The target is an SRPBCC domain-containing protein from Bacteroidota, possibly a single domain of it: MFQIFHDVDIKASASDIYKMITTEEGLNIWWTTKSSGTPQINQQYNFYFTDDYDWYARVIDCETDKFINFKLEKADKDWISTSLKFEIIPKDTTTNMLRFEHIGWKQANDHFRRTNFCWGQYLAIMKKWLEK

The starting binder is an antibody Fv: VH: EVQLQESGPSLVKPSQTLSLTCSVTGDSIKNFAWSWIRKFPGNKLEYMGYIQDERVIYYHPSLKSRISITRDTSKNQYYLQLNSVTTEDTATYYCARLLPDYWGQGTSVTVSS VL: DIVLTQSPATLSVTPGDSVSLSCRASQSVSLLLHWYQQKSHESPRLLIKYRRQLASGIPSRFSGSGSGTDFTLSINSVETEDFGMYFCQQIIVDPFTFGGGTKLEIK

Structure prediction before any mutation:
């Protein structure tokens, strides 16, 4: 089993980071083209990128301003079996660390390697937006 | 409100192909991924594979050379085909929704000469 | 494949007893573990999803706990309708393997 990990320091409040990960407006800034969902256990999110990449995930655990975990329920072949974990860890009075995990990959194939890089790029977009 | 119903033969001879149908009501099969699971004598459960759509299909590695899972969205059905069966394939076969929250009734299949 | 080991294999109890069933994984499955009940001549039914969330229609006497490699299903005050087989399943990575089961039977 293979996993993707990223730790990103962000000079922003836990609430602002959490909103970027959990709201339609936030997700559409750094990751999705369109989205919907509510950060409550057992609620389903839509992550829309294109008509061919119209994905769904379920909130399997969450706590406001602290973390949210998603289980993919509709996605491509490599993602459908996987889970996303976002955790916000206080670092100091102005900075929180976003700990990201993408777990449940069966293989370290080309898609895994590309996804690992793409996550770094997307999380950097979120960081840059929040720090401006 | 989602219901799944298996249908197919209860007896299959060794070396033949087992073909099963799952009929789904209460939801469109386009909305989820759908799986086949079997229970062997002795209460061992095996996750055989799933289909989301024609581009996203998973097969258990031990079955990969002889299993096929397909669907027909116009009939709201999906199918299991297991080639070259042996007596070790004797089991109760279930259709189920992906991880699964809904299970069919199960259909008992015996492989014997 | 991730191996799930359930214990005990059989548990004989009197209605009203409280019991705990164990599921141990060969490697961490995080919180990604489901529990199923299967009564005689019925198909399995989802009891607990994601280690601790009750499935729809499941009575509150059922609960789940654990994380990583060690998980527990608890039944507070067993009722006569609870006798049957109990299975755990990991859903962290395919193949989504099941445990060998625990039979809960009347003493």
């Amino acid at each position: 089993m293979f996993q993707i990990f990223h730790d990103v320091d962000i000079k922003a409040s836990a609430s602002d980071i959490y909103k970027m990960i959990t709201t339609e407006e936030g997700l559409n800034i750094w990751w999705t083209t369109k989205s919907s969902g509510t950060p409550q256990i057992n609620q389903q999110y839509n992550f829309y990128f294109t008509d061919d990449y119209d994905w769904y995930a379920r909130v399997i655990d969450c706590e406001t301003d602290k973390f949210i975990n998603f289980k993919l329920e509709k996605a491509d072949k490599d993602w459908i079996s996987t889970s996303l974990k976002f955790e916000i860890i206080p670092k100091d009075t102005t900075t929180n660390m976003l700990r990201f995990e993408h777990i449940g990959w069966k293989q370290a194939n080309d898609h895994f390697r590309r996804t690992n890089f793409c996550w770094g790029q997307y999380l950097a977009i979120m960081k840059k937006w929040l720090e401006k | 409100e989602v219901q799944l119903q298996e249908s197919g033969p209860s007896l299959v001879k060794p070396s033949q192909t087992l073909s099963l149908t799952c009929s789904v009501t209460g939801d469109s099969i386009k909305n989820f991924a759908w799986s086949w699971i079997r229970k062997f004598p002795g209460n061992k459960l095996e996750y055989m594979g799933y289909i989301q759509d024609e581009r996203v299909i998973y097969y258990h590695p031990s079955l990969k050379s002889r299993i096929s899972i397909t669907r027909d969205t116009s009939k709201n059905q999906y199918y299991l085909q297991l080639n070259s069966v042996t007596t070790e394939d004797t089991a109760t076969y279930y259709c189920a929704r992906l991880l699964p929250d809904y299970w069919g009734q199960g259909t008992s299949v015996t492989v014997s000469s | 494949d991730i191996v799930l080991t359930q214990s005990p294999a059989t548990l004989s109890v009197t209605p009203g007893d409280s019991v705990s069933l164990s599921c141990r994984a060969s490697q961490s499955v995080s919180l990604l573990l489901h529990w199923y009940q299967q009564k005689s001549h019925e198909s399995p039914r989802l009891l607990i999803k994601y280690r601790r969330q009750l499935a729809s229609g499941i009575p509150s006497r059922f609960s789940g706990s654990g994380s990583g490699t060690d998980f527990t299903l608890s039944i507070n005050s067993v009722e006569t309708e609870d006798f049957g087989m109990y299975f755990c399943q990991q859903i962290i990575v395919d193949p989504f393997t099941f445990g060998g089961g625990t039979k809960l039977e009347i003493k």

Residues are numbered sequentially along each chain, without an antibody numbering scheme. H: and L: mark the binder's heavy and light chains, and residues with no prefix belong to the target. All structures and binding outcomes here come from computation, and none is a measurement.

The site spans several strands and their adjoining loops. It mixes hydrophobic side chains (M1, I60, I80) with lysines (K71, K74, K77, K106) and acids (D61, E73, D76). Each mutant is built on the current lead and compared with it, beginning with the starting Fv.

## Isoleucine at H:52

What does H:Q52I do? The glutamine, in CDR-H2, rests against K74 and hydrogen-bonds to the backbone of A75.

Predicted binding is much weaker, and the mutant has no reliable docking position. Isoleucine cannot make that side-chain hydrogen bond, which may be part of the reason.

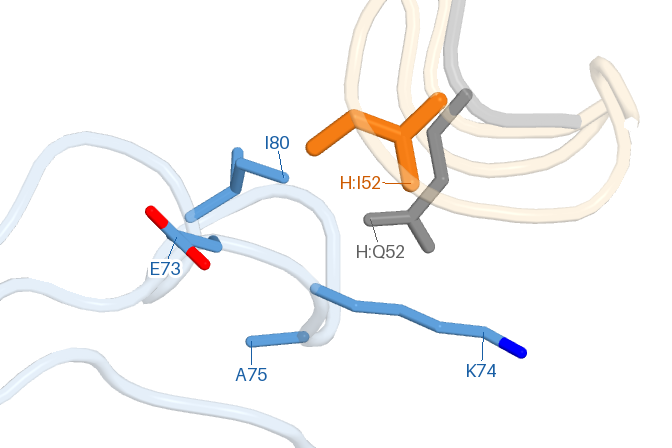
H:Q52I overlaid on the earlier pose near K74 and A75, with the old side chain gray, the new one orange and target residues blue. The close-ups each come from a single predicted structure, whose polar contacts are dashed; the text goes by what most predictions agree on, which may be fewer bonds.

## Arginine at L:50

How does L:Y50R fare, given that this CDR-L2 tyrosine lies against I60?

It scores far below the current lead, with no convincing bound arrangement. A flexible, charged side chain probably covers the hydrophobic I60 less well than a ring, and it brings positive charge near R58 and K71.

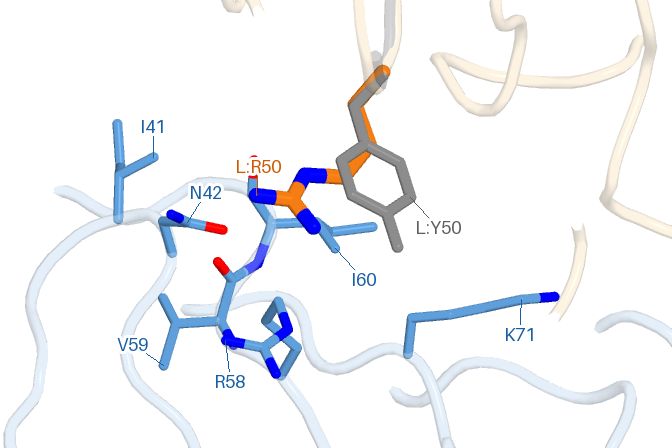
L:Y50R overlaid on the earlier pose, with R58, I60 and K71.

## Aspartate at H:52

What about H:Q52D, which puts an acid in place of the glutamine touching K74 and A75?

This is predicted to be very harmful, leaving the docking uncertain. A nearby lysine does not guarantee a salt bridge. Aspartate is shorter than glutamine and lacks its amide donor, so it may be unable to hold the A75 backbone.

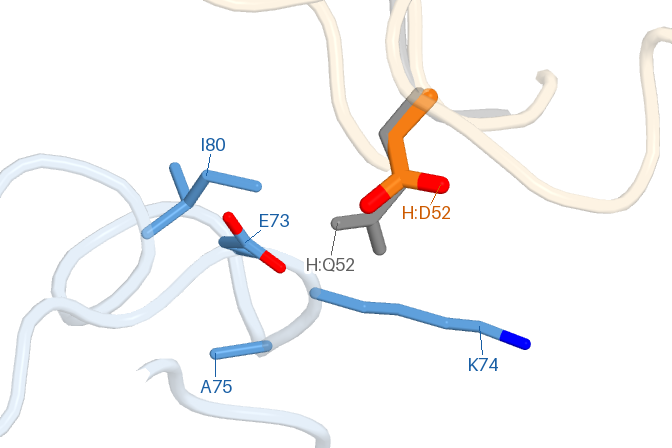
H:Q52D overlaid on the earlier pose, beside E73, K74 and A75.

## Replacements in three loops

What happens with H:V56Y + H:L99Q + L:V93Y? H:V56 contacts D76 and K77, H:L99 meets K71, and L:V93 sits against M1 and K106.

Predicted binding is greatly reduced, and no dependable complex emerges. The tyrosines may crowd spaces that suit valine, or glutamine may pack poorly on K71, but these effects cannot be separated.

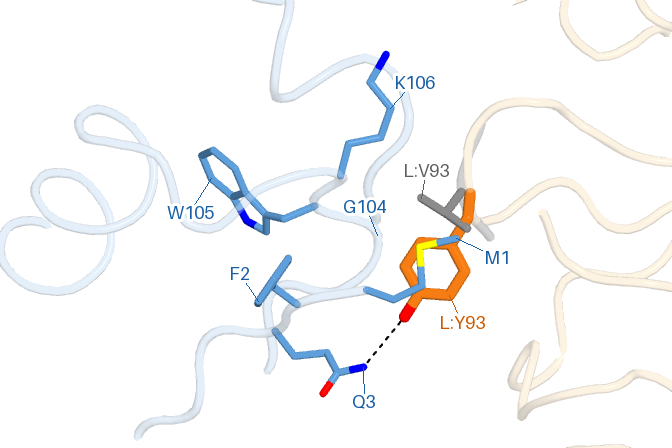
L:V93Y with M1, W105 and K106.

## Phenylalanine at H:99

What comes of H:L99F alone, at the CDR-H3 leucine that leans on K71?

It scores far above the starting Fv and becomes the current lead. The partner is still K71, so the gain likely lies in the quality of that contact. An aromatic face can lie along lysine's hydrocarbon stem and attract its positive tip.

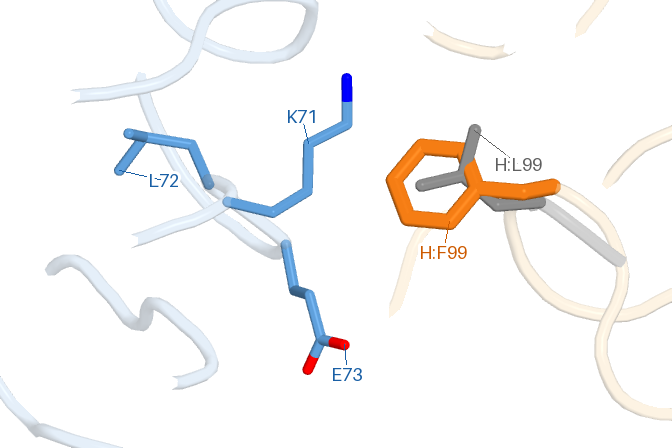
H:L99F with K71, L72 and E73.

## Leucine at L:50

How does L:Y50L compare? In the current lead, the tyrosine touches both I60 and K71.

The replacement is predicted to be strongly deleterious, and the Fv cannot be placed with confidence. Since arginine also fares badly, neither length nor hydrophobicity seems sufficient here. Tyrosine's flat ring, and perhaps its hydroxyl, appears to matter.

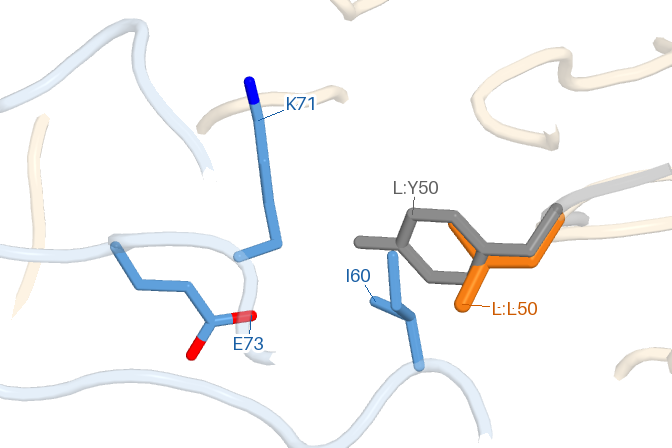
L:Y50L with I60, K71 and E73.

## Replacements at H:58, L:52 and L:92

What is the effect of H:Y58T + L:R52L + L:I92G? H:Y58 only grazes K106, L:R52 forms a salt bridge with D61, and L:I92 contacts M1 and I103.

Predicted binding is far weaker, with no trustworthy pose. Removing the charge pair and stripping away a hydrophobic side chain are both plausible causes, though neither is tested alone.

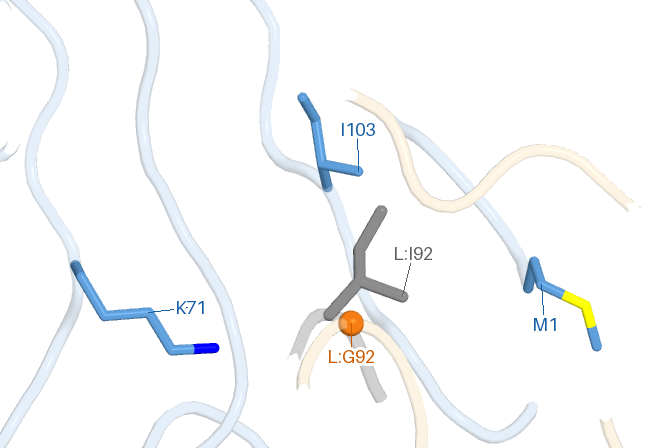
L:I92G with M1, K71 and I103.

## Glutamine at L:32

What does L:L32Q bring to a CDR-L1 position where leucine rests on I60?

Predicted binding is improved, and this mutant takes over as the current lead. Glutamine keeps the I60 contact, lies against K71, and hydrogen-bonds to K71 and S83. Elsewhere, H:Q52 reaches I80 and H:F99 reaches S81, while L:Y50 loses K71. The amide probably helps by satisfying polar groups that leucine cannot.

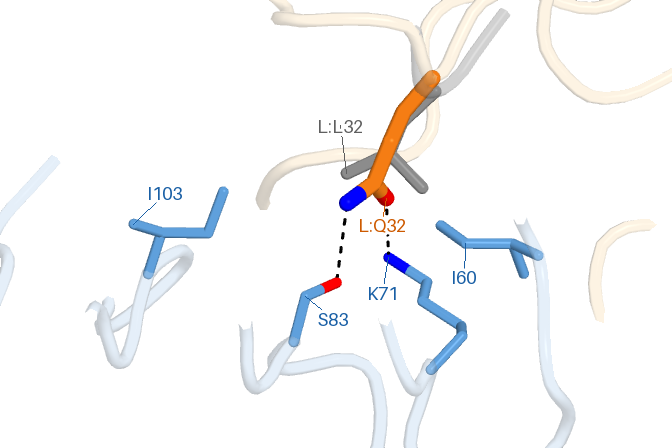
L:L32Q with I60, K71 and S83.

## Isoleucine at H:99

Where does H:F99I rank, replacing the ring that now touches K71 and S81?

It scores far below the current lead. Isoleucine makes no lasting contact with the target, and neighboring H:L98 loses its hold on E73. Branching close to the backbone likely denies isoleucine the reach of leucine or phenylalanine.

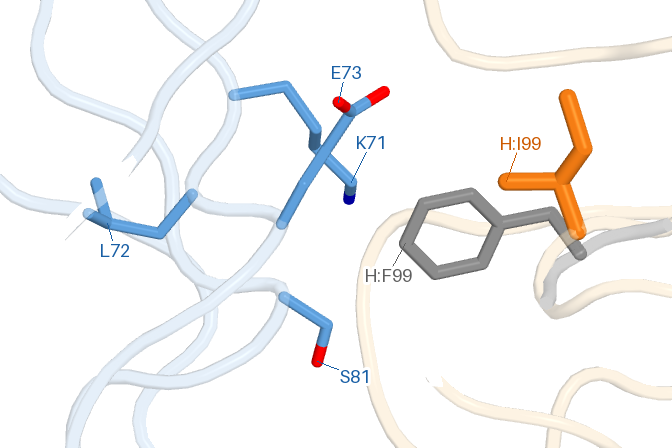
H:F99I with K71, E73 and S81.

## Three heavy-chain replacements

How does H:V56T + H:L98I + H:F99H turn out? H:V56 contacts D76, K77 and I80, H:L98 meets E73, and H:F99 lies on K71 and S81.

The combination is predicted to be harmful. Threonine loses D76, isoleucine merely brushes E73, I80 and S81, and histidine retains only K71. Packing thins at each position, so the cost may be shared.

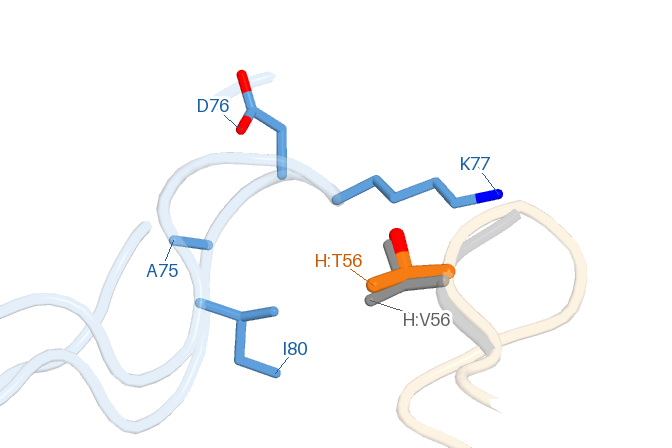
H:V56T with D76, K77 and I80.

## Threonine at L:31

What follows from L:L31T, where the leucine touches I60 and D61?

Predicted binding is essentially unchanged, and the current lead stays. Threonine has no persistent target contact, and the salt bridge from L:R51 to D61 also disappears. These interactions seem to contribute little in this setting.

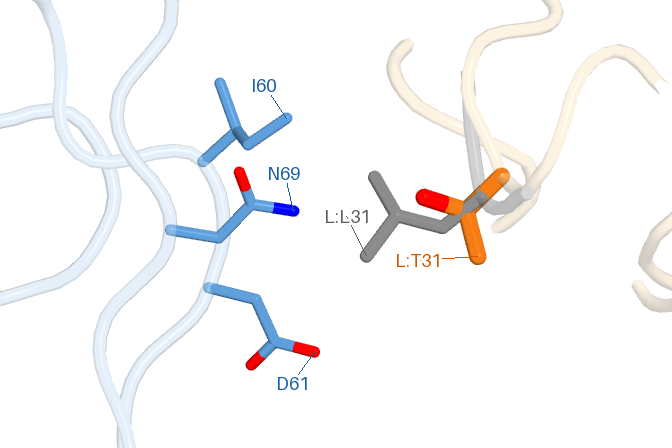
L:L31T with I60, D61 and N69.

## Replacements in CDR-L1 and CDR-L3

What does L:S30D + L:L31Q + L:I91V do? L:S30 has no regular partner, L:L31 touches I60 and D61, and L:I91 contacts K71 through packing and a backbone hydrogen bond.

The set is predicted to be beneficial, and all three replacements pass into the current lead. L:D30 forms a salt bridge with K85 and meets I103, L:Q31 stays against D61, and L:V91 keeps just the backbone bond. H:F32 also gains Q44 and E73. The new charge pair is an appealing explanation, but no mutant isolates it.

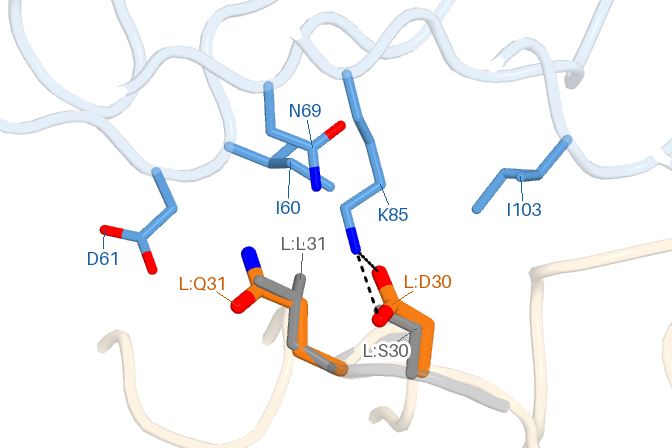
L:S30D and L:L31Q with D61, K85 and I103.

## Isoleucine at L:93

What difference does L:V93I make where valine sits against M1 and K106?

It is predicted to be neutral and is not carried forward. Isoleucine keeps the same partners, while L:Y50 regains K71 and H:F32 loses Q44 and E73. There appears to be room for the extra carbon, but no net reward.

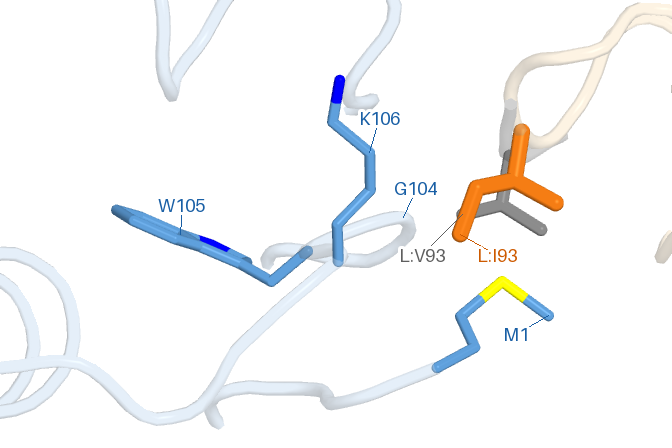
L:V93I with M1, W105 and K106.

## Phenylalanine at L:32

How does L:Q32F fare? The glutamine contacts I60 and K71 and hydrogen-bonds to K71 and S83.

Predicted binding is reduced. The ring touches I60, K71, S83 and I103, but the hydrogen bonds vanish and L:D30 loses I103. Together with the leucine comparison, this suggests that polar bonding is worth more here than extra hydrophobic surface.

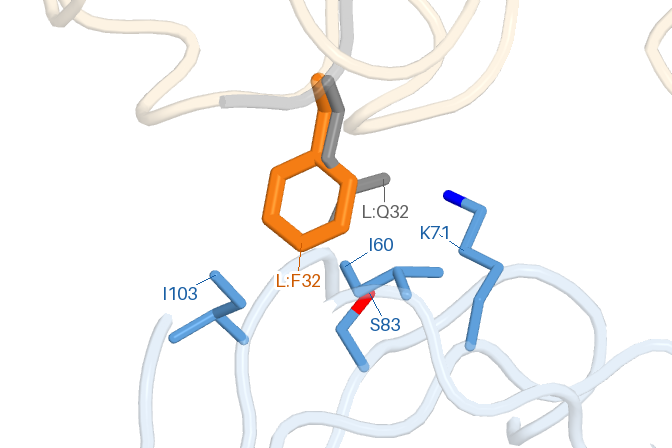
L:Q32F with I60, K71, S83 and I103.

## Isoleucine at H:30

What about H:K30I, at a CDR-H1 lysine that scarcely reaches K74?

It is predicted to be harmless but no real gain, so the lysine stays. A backbone hydrogen bond to K74 appears, while H:F32 loses Q44 and E73. The side chain at this peripheral position probably matters little.

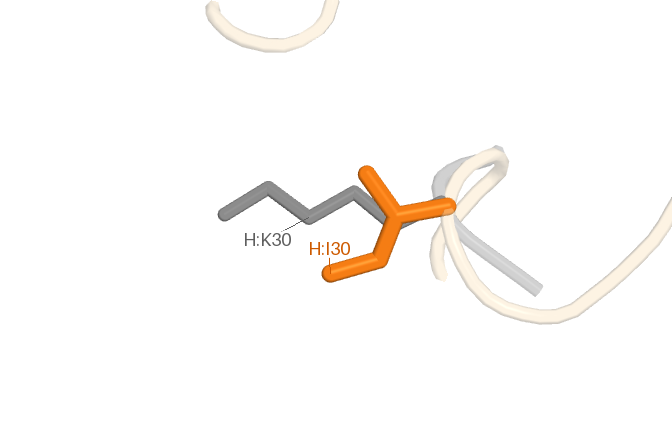
H:K30I, with no target residue near enough to be drawn.

## Changing charges on both chains

What results from H:Q52R + L:D30Q + L:Y50D? H:Q52 contacts K74 and I80 and bonds to the A75 backbone, L:D30 pairs with K85 and touches I103, and L:Y50 covers I60.

The mutant scores far below the current lead and docks differently. H:R52 hydrogen-bonds to the backbone of N28, I29 and W30 and lies against W30 and W31. L:Q30 has no stable partner, and L:D50 sits near the like-charged E24. With several original contacts removed at once, the shift probably reflects a lost fit more than a useful second site.

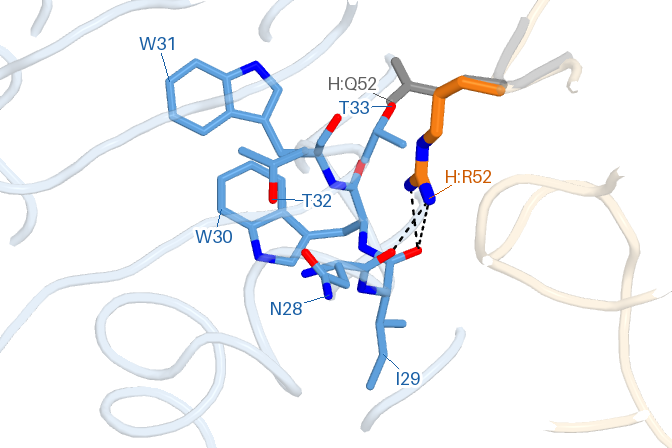
H:Q52R in a superposition of the two binders, with N28, I29, W30 and W31.

## Three light-chain replacements

What is the outcome of L:D30Q + L:Y50W + L:D94N? L:D30 pairs with K85 and touches I103, L:Y50 rests on I60, and L:D94 pairs with K106.

Predicted binding is weaker. L:Q30 only skims E101 and I103, L:W50 contacts I60 and K71, and L:N94 makes a backbone hydrogen bond with K106. H:F32 loses Q44, and L:Q53 loses I41. Giving up the salt bridges is a likely cost, though tryptophan's own effect is unknown.

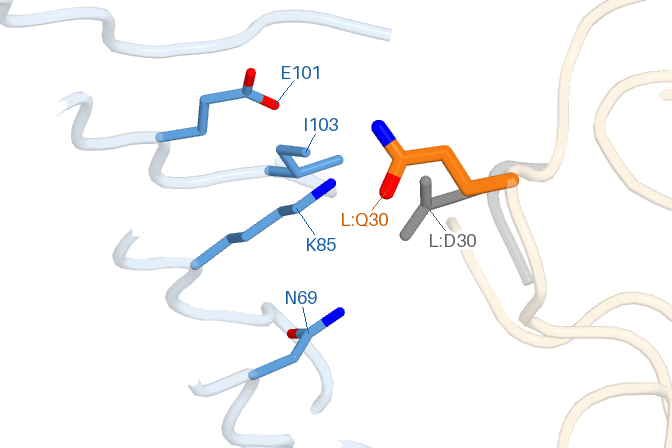
L:D30Q with K85, E101 and I103.

## The resulting design

The best design carries H:L99F + L:S30D + L:L31Q + L:L32Q + L:I91V. It scores far above the starting Fv, and its modelled interface is a confident one.

Its sequences are: VH: EVQLQESGPSLVKPSQTLSLTCSVTGDSIKNFAWSWIRKFPGNKLEYMGYIQDERVIYYHPSLKSRISITRDTSKNQYYLQLNSVTTEDTATYYCARLFPDYWGQGTSVTVSS VL: DIVLTQSPATLSVTPGDSVSLSCRASQSVDQQLHWYQQKSHESPRLLIKYRRQLASGIPSRFSGSGSGTDFTLSINSVETEDFGMYFCQQVIVDPFTFGGGTKLEIK

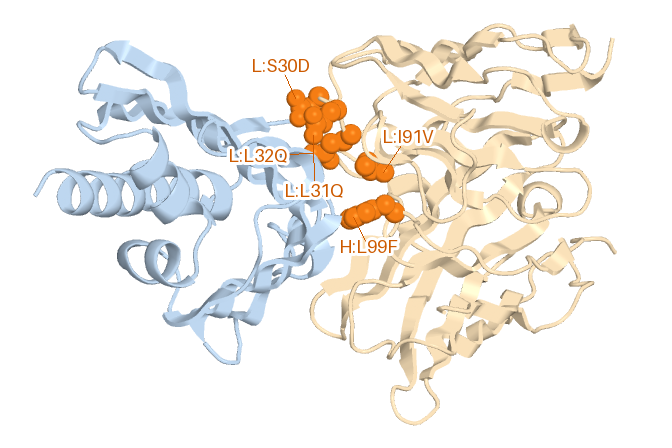
The final complex, with the target pale blue, the binder pale orange and side chains that differ from the start as orange spheres.

## What this target wants

The predictions favor a binder that surrounds K71 with complementary chemistry: phenylalanine at H:99 to lie against it, glutamine at L:32 to hydrogen-bond with it and S83, and the backbone of L:91 as a further partner. They also favor tyrosine at L:50 over I60, and glutamine at H:52 beside K74 and the A75 backbone. Each side-chain preference is supported by single replacements.

Evidence for the surrounding positions is less direct, coming mostly from combined replacements. It favors acids at L:30 and L:94 facing K85 and K106, arginine at L:52 facing D61, and aliphatic side chains at H:56, H:98, L:92 and L:93. H:30 and L:31 tolerate the single changes tried, and L:93 accepts valine or isoleucine.

The predictions argue against isoleucine at H:99, isoleucine or aspartate at H:52, arginine or leucine at L:50, and purely hydrophobic side chains at L:32. Removing several salt bridges or packing contacts together also looks costly.